Target, a DUF4258 domain-containing protein from Actinomycetota: MDDKRLSGYPDGGVVIAESARKHGVSDEDMVHAARHAIAEVGQGDRVLLIGAGLDGSLLEVVVLDPDTDPVIIHAMALRPKFYAYLPWGR

Starting nanobody (VHH): EVQLVESGGGLVQPGGSLRLSCTASGMDDSPDVMGWYRQAPGNQRELAATISSNGRPNYADSVKGRFTISRDKNTVYLQMNSLKPEDTAVYYCHLFIIDEDGSPDPYWGQGTQVTVSS

The predicted pose of the binder on its target:
Amino acid sequence: MDDKRLSGYPDGGVVIAESARKHGVSDEDMVHAARHAIAEVGQGDRVLLIGAGLDGSLLEVVVLDPDTDPVIIHAMALRPKFYAYLPWGR
Amino acid sequence: EVQLVESGGGLVQPGGSLRLSCTASGMDDSPDVMGWYRQAPGNQRELAATISSNGRPNYADSVKGRFTISRDKNTVYLQMNSLKPEDTAVYYCHLFIIDEDGSPDPYWGQGTQVTVSS
Repeated sequence: MDDKRLSGYPDGGVVIAESARKHGVSDEDMVHAARHAIAEVGQGDRVLLIGAGLDGSLLEVVVLDPDTDPVIIHAMALRPKFYAYLPWGR
Repeated sequence: EVQLVESGGGLVQPGGSLRLSCTASGMDDSPDVMGWYRQAPGNQRELAATISSNGRPNYADSVKGRFTISRDKNTVYLQMNSLKPEDTAVYYCHLFIIDEDGSPDPYWGQGTQVTVSS
């Protein structure tokens, strides 16, 4: 029933580490991308989320401890090396 | 420089088995996720199986029950049983490292051909 990942959180309430800001992605863009992720990779205490920022461009976002106290630790424009993770179907 | 070396592919009849292996080297840290993706001619690369550093596997629905992934540190194995012609593809070893700054880095092998044909 409940999903404790960022997709289930209201706006505001996700922690953002300073490491996540080093590539110039705004807090709003990284949170939006994480909440509306179209791909999810990685297990254990970290997950890569791929989603769009507010302008629709794709971002890669890494979240530490996604099931407990999630912290965004990395965010930047999606690099081509991650295109293989994008969902297929339509 | 990270390098991935795959082996174990080949030609096999339907219902047969193959075992793939991949050894990763050149990393400072153990990878968080290792596994295989596969790509048939004319198709996009798709997940087959992954395994995390704590041993938790993940499988595509199309291979569940037939493939088994396992891992010993920087070496990953894929046991492929009950092979079907649909499994014919190039299988790419894959690993995923998140560095101490949180930056993710995926790496891909050169690929090994698996052909399932009568």

All structures and binding effects described here were computed, and none was measured. Residues are numbered sequentially along each chain, not by an antibody scheme.

The site combined a hydrophobic patch with several basic side chains. In the starting model, binder Y37, H94, P106 and W108 gathered around the target helix bearing K81, F82, A84 and Y85. CDR3 residues F96, I98 and P104 reached the target strands at L48, R46 and V62, respectively, while binder D101 and D105 formed salt bridges with target K22, R79 and K81. Each mutant was made from and compared with the reference, the best design up to that point.

Mutant 1, P104→R in CDR3, was predicted to weaken binding. The proline had rested against target V62, H74 and F82, with a backbone hydrogen bond to target R79. The mutant could not be placed reliably, perhaps because a long, positive side chain suits neither that largely nonpolar patch nor the nearby arginine.

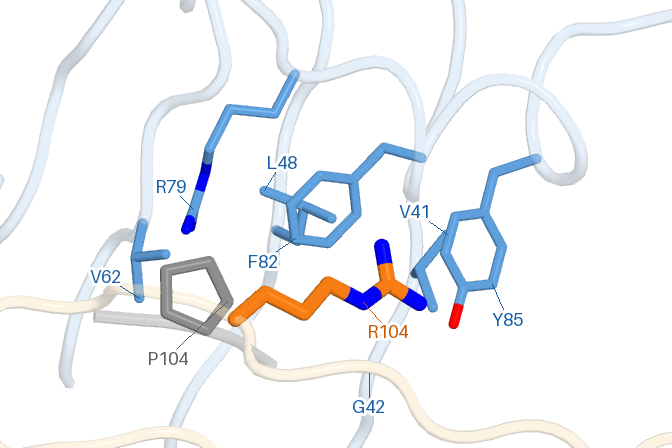
P104→R laid onto the earlier design's pose near target L48, V62, R79 and F82, with the old side chain gray, the new one orange and target residues blue. Only one of the repeated predictions is pictured each time, with dashes for its possible hydrogen bonds; a bond that most other predictions lack is treated as absent in the text.

The calculation disfavored mutant 2, S103→A in CDR3. The serine had only grazed target H74 and R79, yet removing its hydroxyl left the binding mode uncertain. Such faint contacts did not explain the result.

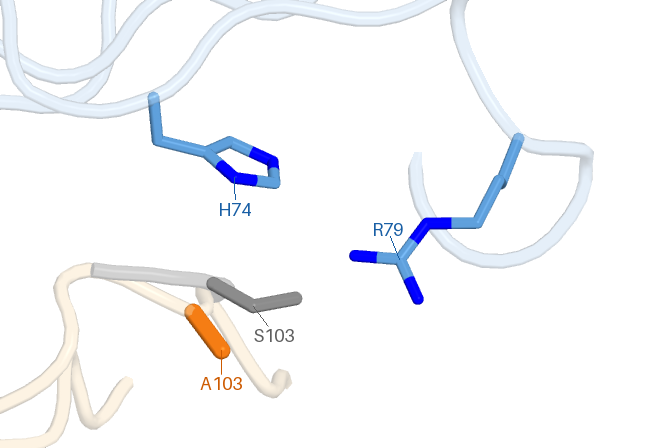
S103→A beside target H74 and R79.

Mutant 3 combined D101→L, G102→L, P104→T and D105→Y in CDR3 and was expected to reduce affinity. It removed the acids that had paired with target K22, R79 and K81, enlarged a glycine near target I73, and put a polar group next to target V62. No dependable complex emerged, and no single substitution could be blamed.

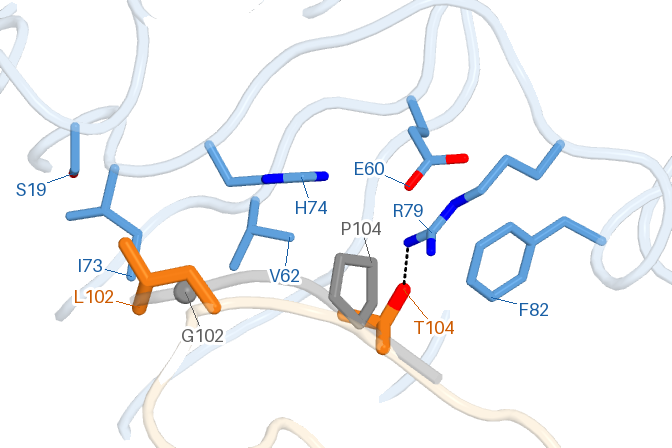
P104→T and G102→L near target V62, I73, H74, R79 and F82.

With H94→F in CDR3, mutant 4, the modelled interaction got much weaker. The histidine had both leaned against target Y85 and hydrogen-bonded to it, whereas the mutant had no well-defined position on the target. Phenylalanine keeps a ring but lacks the nitrogens, which suggests that the hydrogen bond mattered.

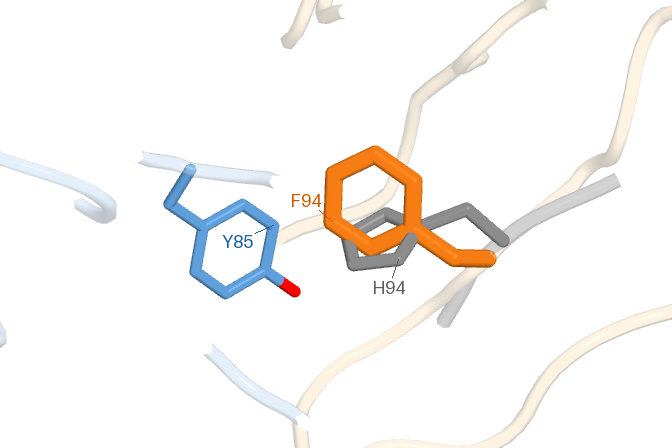
H94→F beside target Y85.

Mutant 5, D99→Y in CDR3, was predicted to strengthen binding and became the reference. The aspartate had brushed target R46, and the tyrosine made no consistent contact of its own. Elsewhere, binder D32 gained a salt bridge with target R46, and binder V33 and S52 met target G42 and Q43, while binder F96 left target F82. The benefit was probably indirect, arising from how the loops settled.

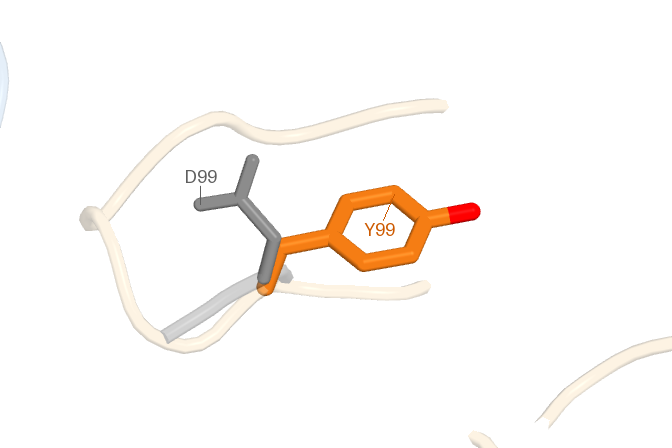
D99→Y, with no target residue close enough to be drawn.

In mutant 6, D32→R in CDR1 was predicted to be harmful. The charge reversal exchanged the salt bridge with target R46 for one with target D45, but it also put the new arginine against R46. Repulsion between the two may have outweighed the new pairing.

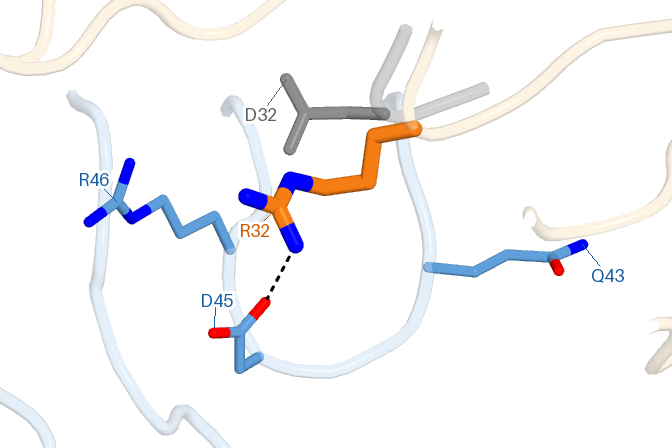
D32→R among target Q43, D45 and R46.

Mutant 7 carried D32→N in CDR1, R56→H and P57→V in CDR2, and F96→A in CDR3, and was strongly disfavored by the calculation. Its placement was unresolved. It lacked both the charge that had paired with target R46 and the ring that had covered target V41 and L48, while the replaced CDR2 residues had only skimmed the target around Q43. Either loss could have contributed, but neither was tested alone.

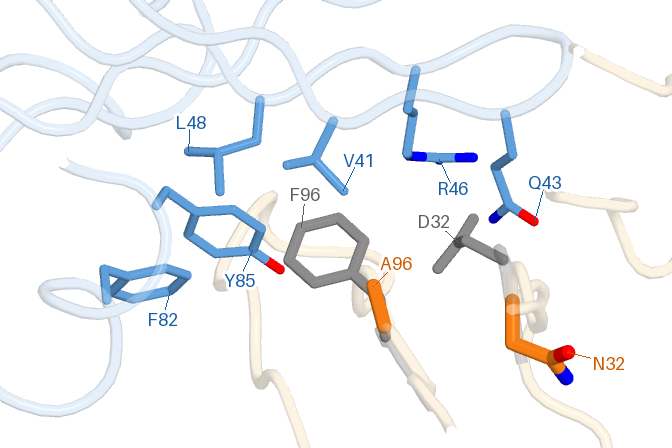
F96→A and D32→N near target V41, Q43, R46 and L48.

G102→L alone, mutant 8, was expected to lower affinity. The glycine had lightly approached target V62, I73 and H74, and the leucine settled against I73. Binder T50 gained a hydrogen bond to target Q43 and binder D105 a salt bridge with target R79, but binder I98 lost target V62. The added contacts did not pay off, possibly because CDR3 needed glycine's small size or backbone freedom here.

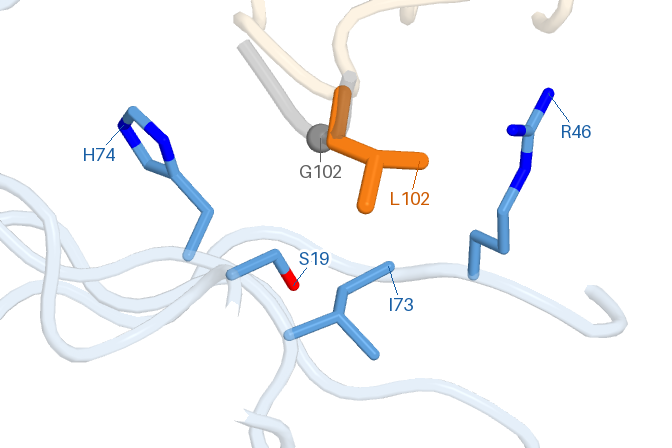
G102→L near target S19, R46, I73 and H74.

Mutant 9 joined S52→H and P57→Y in CDR2 with I98→Y and P104→I in CDR3, and the modelled interaction got stronger. Binder Y98 kept the contact with target R46, gave up V62 and added a hydrogen bond to the backbone of target Q43. Binder I104 lay against target L48 and V62 instead of V62, H74 and F82, retaining the backbone bond to R79. The two CDR2 positions met target Q43 much as before.

Around them, binder T50 bonded to target Q43, and binder F96 moved from target L48 to G42 and Y85. Binder D32 lost its salt bridge and binder V33 its contact with target G42. All four substitutions entered the reference, although this mutant could not separate their contributions.

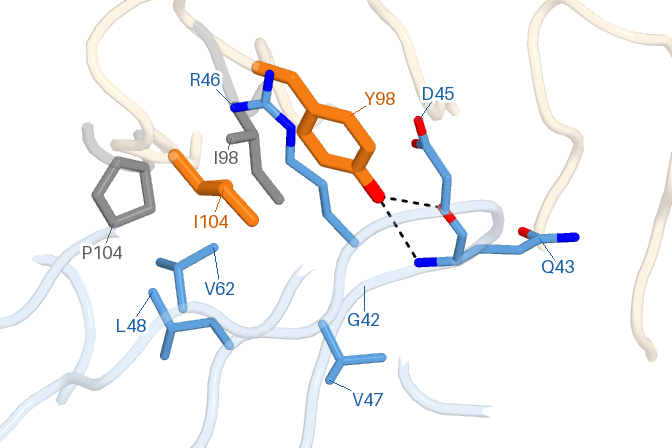
P104→I and I98→Y near target Q43, R46, L48 and V62.

The reversion I104→P, mutant 10, was predicted to weaken binding greatly. Proline returned to target H74 and F82 and left L48 to binder F96, which lost target G42. Binder T50 and Y98 lost their hydrogen bonds to target Q43, and binder D32 came near the like-charged target D45. Isoleucine therefore mattered in this background, probably by filling the space at L48 and V62 and positioning its neighbors.

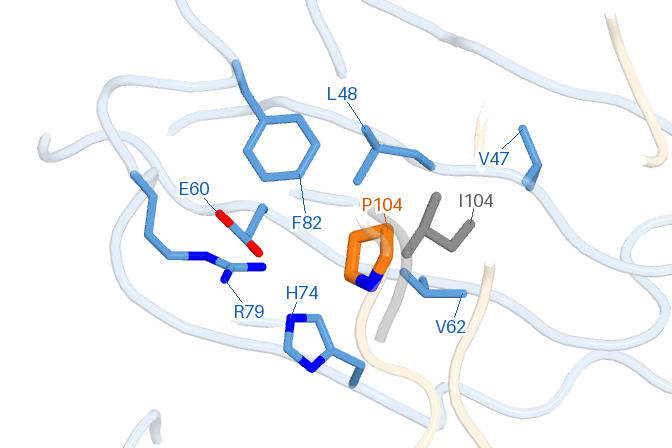
I104→P near target L48, V62, H74, R79 and F82.

Mutant 11, the reversion Y98→I, was expected to reduce affinity sharply. Isoleucine still touched target R46 but made no hydrogen bond to the Q43 backbone. Binder H52 and F96 lost target Q43 and G42, and binder Y99 lost a backbone bond to target R46. The tyrosine, with a ring to lie along arginine and a hydroxyl for hydrogen bonding, appeared to secure this edge of the interface.

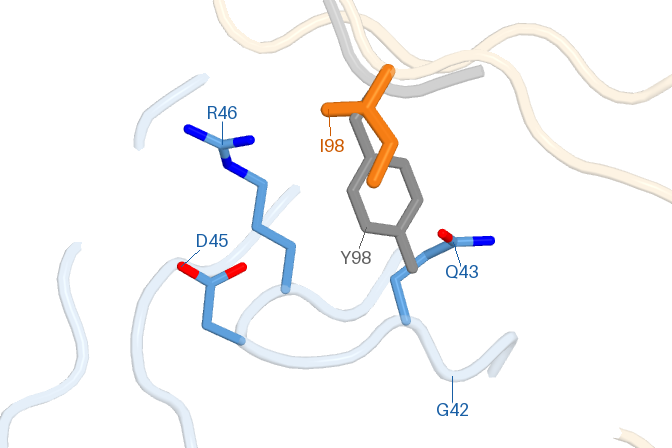
Y98→I beside target G42, Q43, D45 and R46.

The calculation strongly disfavored mutant 12, which combined V33→A in CDR1, R56→P in CDR2, and Y98→N and G102→T in CDR3. Binder V33, R56 and Y98 had all engaged target Q43, the last two through hydrogen bonds, while G102 had lain near target I73. No reliable arrangement was found. The result agreed with the earlier single substitutions at 98 and 102 but isolated no cause.

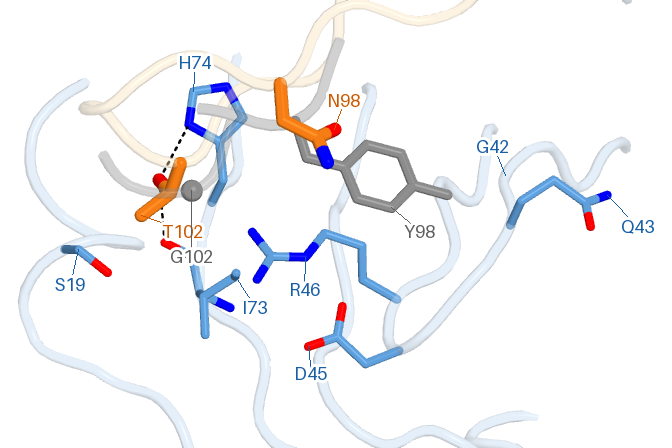
G102→T and Y98→N near target Q43, R46, I73 and H74.

Mutant 13, the reversion Y57→P in CDR2, was predicted to be helpful and became the reference. Both residues made only glancing contact with target Q43, so the contacts offered no explanation. Proline may have steadied CDR2, and the tyrosine had apparently been a passenger, or a burden, in mutant 9.

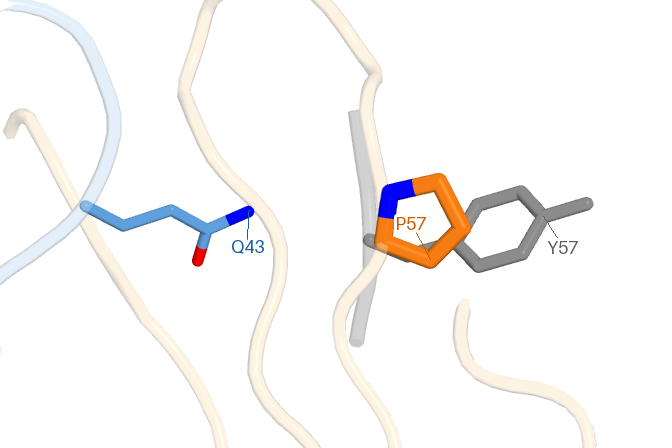
Y57→P beside target Q43.

For mutant 14, P106→V in CDR3, the modelled interaction became far weaker. Valine touched the same target residues as proline, K81, F82 and Y85. The difference may have come from proline's ring, which restrains the backbone and can sit closely against aromatic side chains.

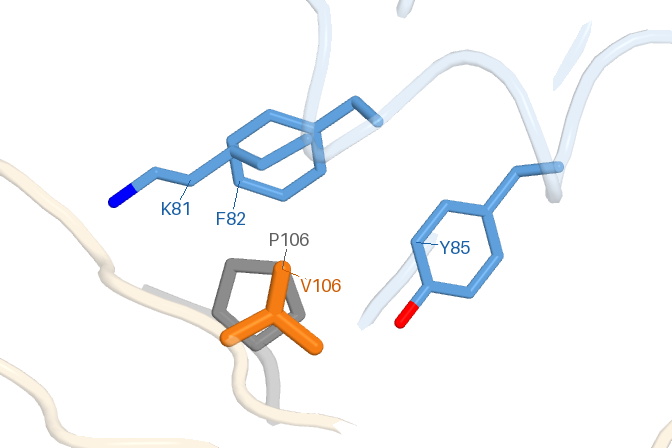
P106→V against target K81, F82 and Y85.

S103→E, mutant 15, was predicted to be very harmful. The glutamate kept the serine's contact with target H74 and added a salt bridge with target R79, so the contacts did not account for the loss. Together with the alanine result, it suggested that this position suited a side chain that was both small and polar.

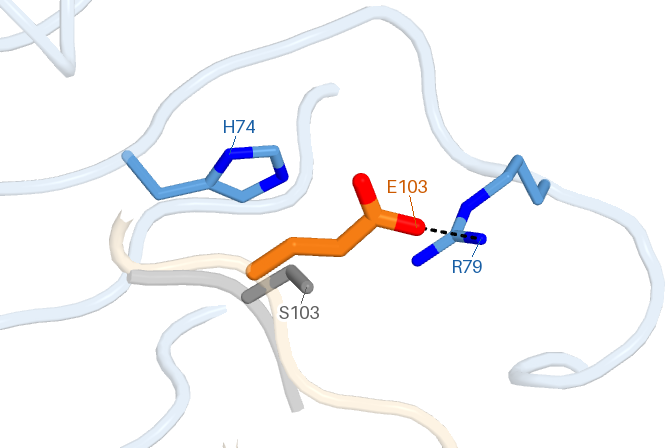
S103→E beside target H74 and R79.

Mutant 16 repeated I104→P, now with binder P57 restored, and was expected to reduce affinity greatly. Proline again traded target L48 for H74 and F82, and binder F96 shifted from target G42 to L48 and F82. Binder Y98 bonded to the backbone of target L48 instead of Q43, and binder Y99 lost its bond to target R46. The predicted preference for isoleucine thus held with either residue at 57.

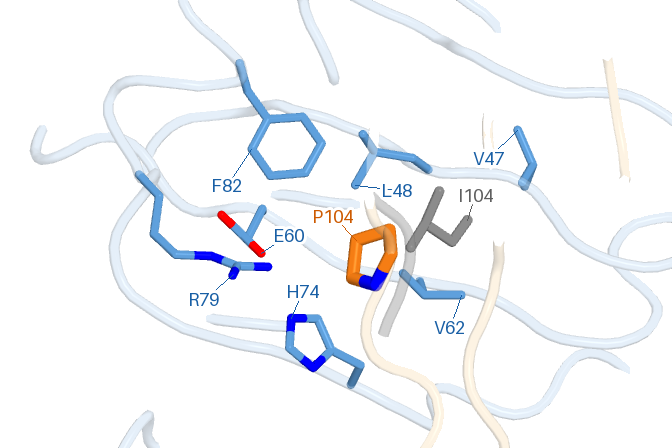
I104→P near target L48, V62, H74 and F82.

Mutant 17 repeated Y98→I in the same background and was strongly disfavored by the calculation. The tyrosine had hydrogen-bonded to the backbones of target Q43 and R46, whereas isoleucine only rested against R46. The backbone bond from binder Y99 to target R46 also disappeared, again implying that nonpolar contact alone was insufficient at 98.

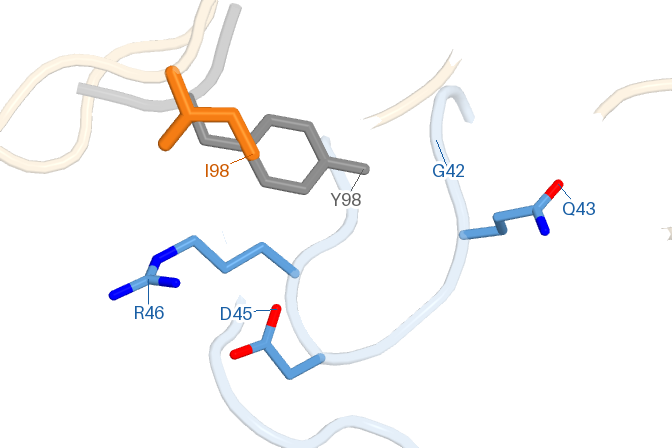
Y98→I near target Q43 and R46.

Mutant 18, with V33→E in CDR1, P57→H in CDR2, and F96→W and P106→M in CDR3, was predicted to weaken binding substantially. The nanobody shifted on the target. Binder E33 loosened the contact with target Q43, and binder H57 had no regular partner. Binder W96 exchanged target Y85 for R46, and binder M106 exchanged target K81 for V41 and L48. In the framework, Y37 lost target Y85 and Q44 lost target W88. The larger side chains may have displaced the binder, but their separate effects were unknown.

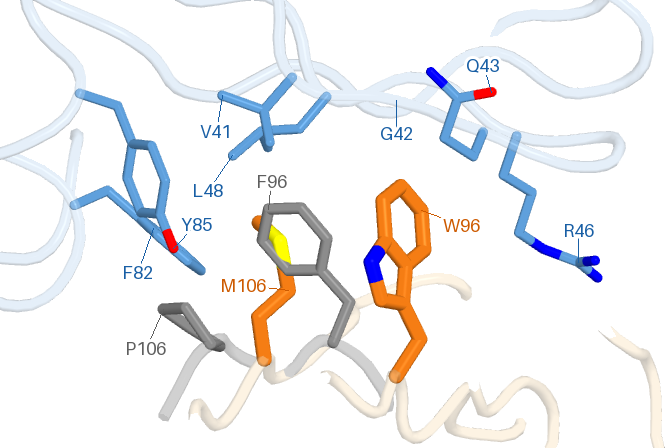
F96→W and P106→M near target V41, R46, L48, F82 and Y85.

The best design overall was mutant 13, which differed from the start by S52→H, I98→Y, D99→Y and P104→I. It had a confidently modelled interface and was predicted to bind much more strongly than the starting nanobody.

Final sequence: EVQLVESGGGLVQPGGSLRLSCTASGMDDSPDVMGWYRQAPGNQRELAATIHSNGRPNYADSVKGRFTISRDKNTVYLQMNSLKPEDTAVYYCHLFIYYEDGSIDPYWGQGTQVTVSS

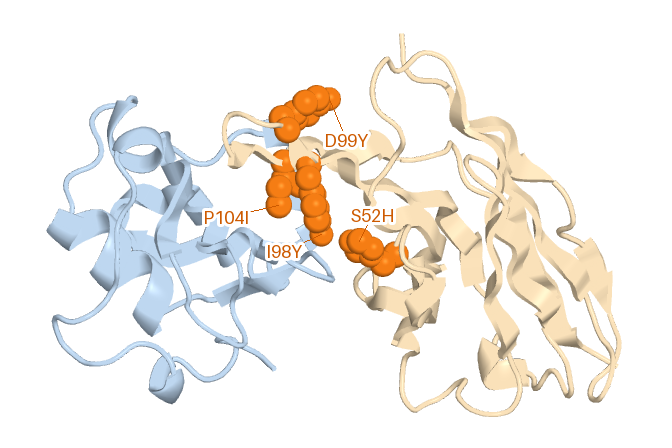
The final complex, with the target pale blue, the binder pale orange and the side chains that differ from the start as orange spheres.

The predictions favored a binder that bridged the target's strands and its Y85 helix, mainly through CDR3. On the strand side, they favored tyrosine at 98, lying along target R46 and bonding to the Q43 and R46 backbones, and a branched hydrophobic isoleucine at 104, against target L48 and V62. On the helix side, they favored a hydrogen-bonding histidine at 94 for target Y85 and a compact proline at 106. Tyrosine at 99 and proline at 57 were preferred for reasons that seemed indirect.

Other contacts were retained without being tested singly. Binder F96 covered target V41, G42 and Y85, binder D105 paired with target R79 and K81, and binder V33, T50, H52 and R56 surrounded target Q43. Framework Y37, Q44 and W108 met the target from A84 to W88.

The predictions argued against positive charge at 32 or 104, near the target's arginines, against added bulk at G102, and against replacing S103 with either alanine or glutamate. A new salt bridge or hydrophobic contact was not enough by itself. The favored designs kept the small CDR3 residues at 102 and 103 and gained contacts around target Q43 and R46.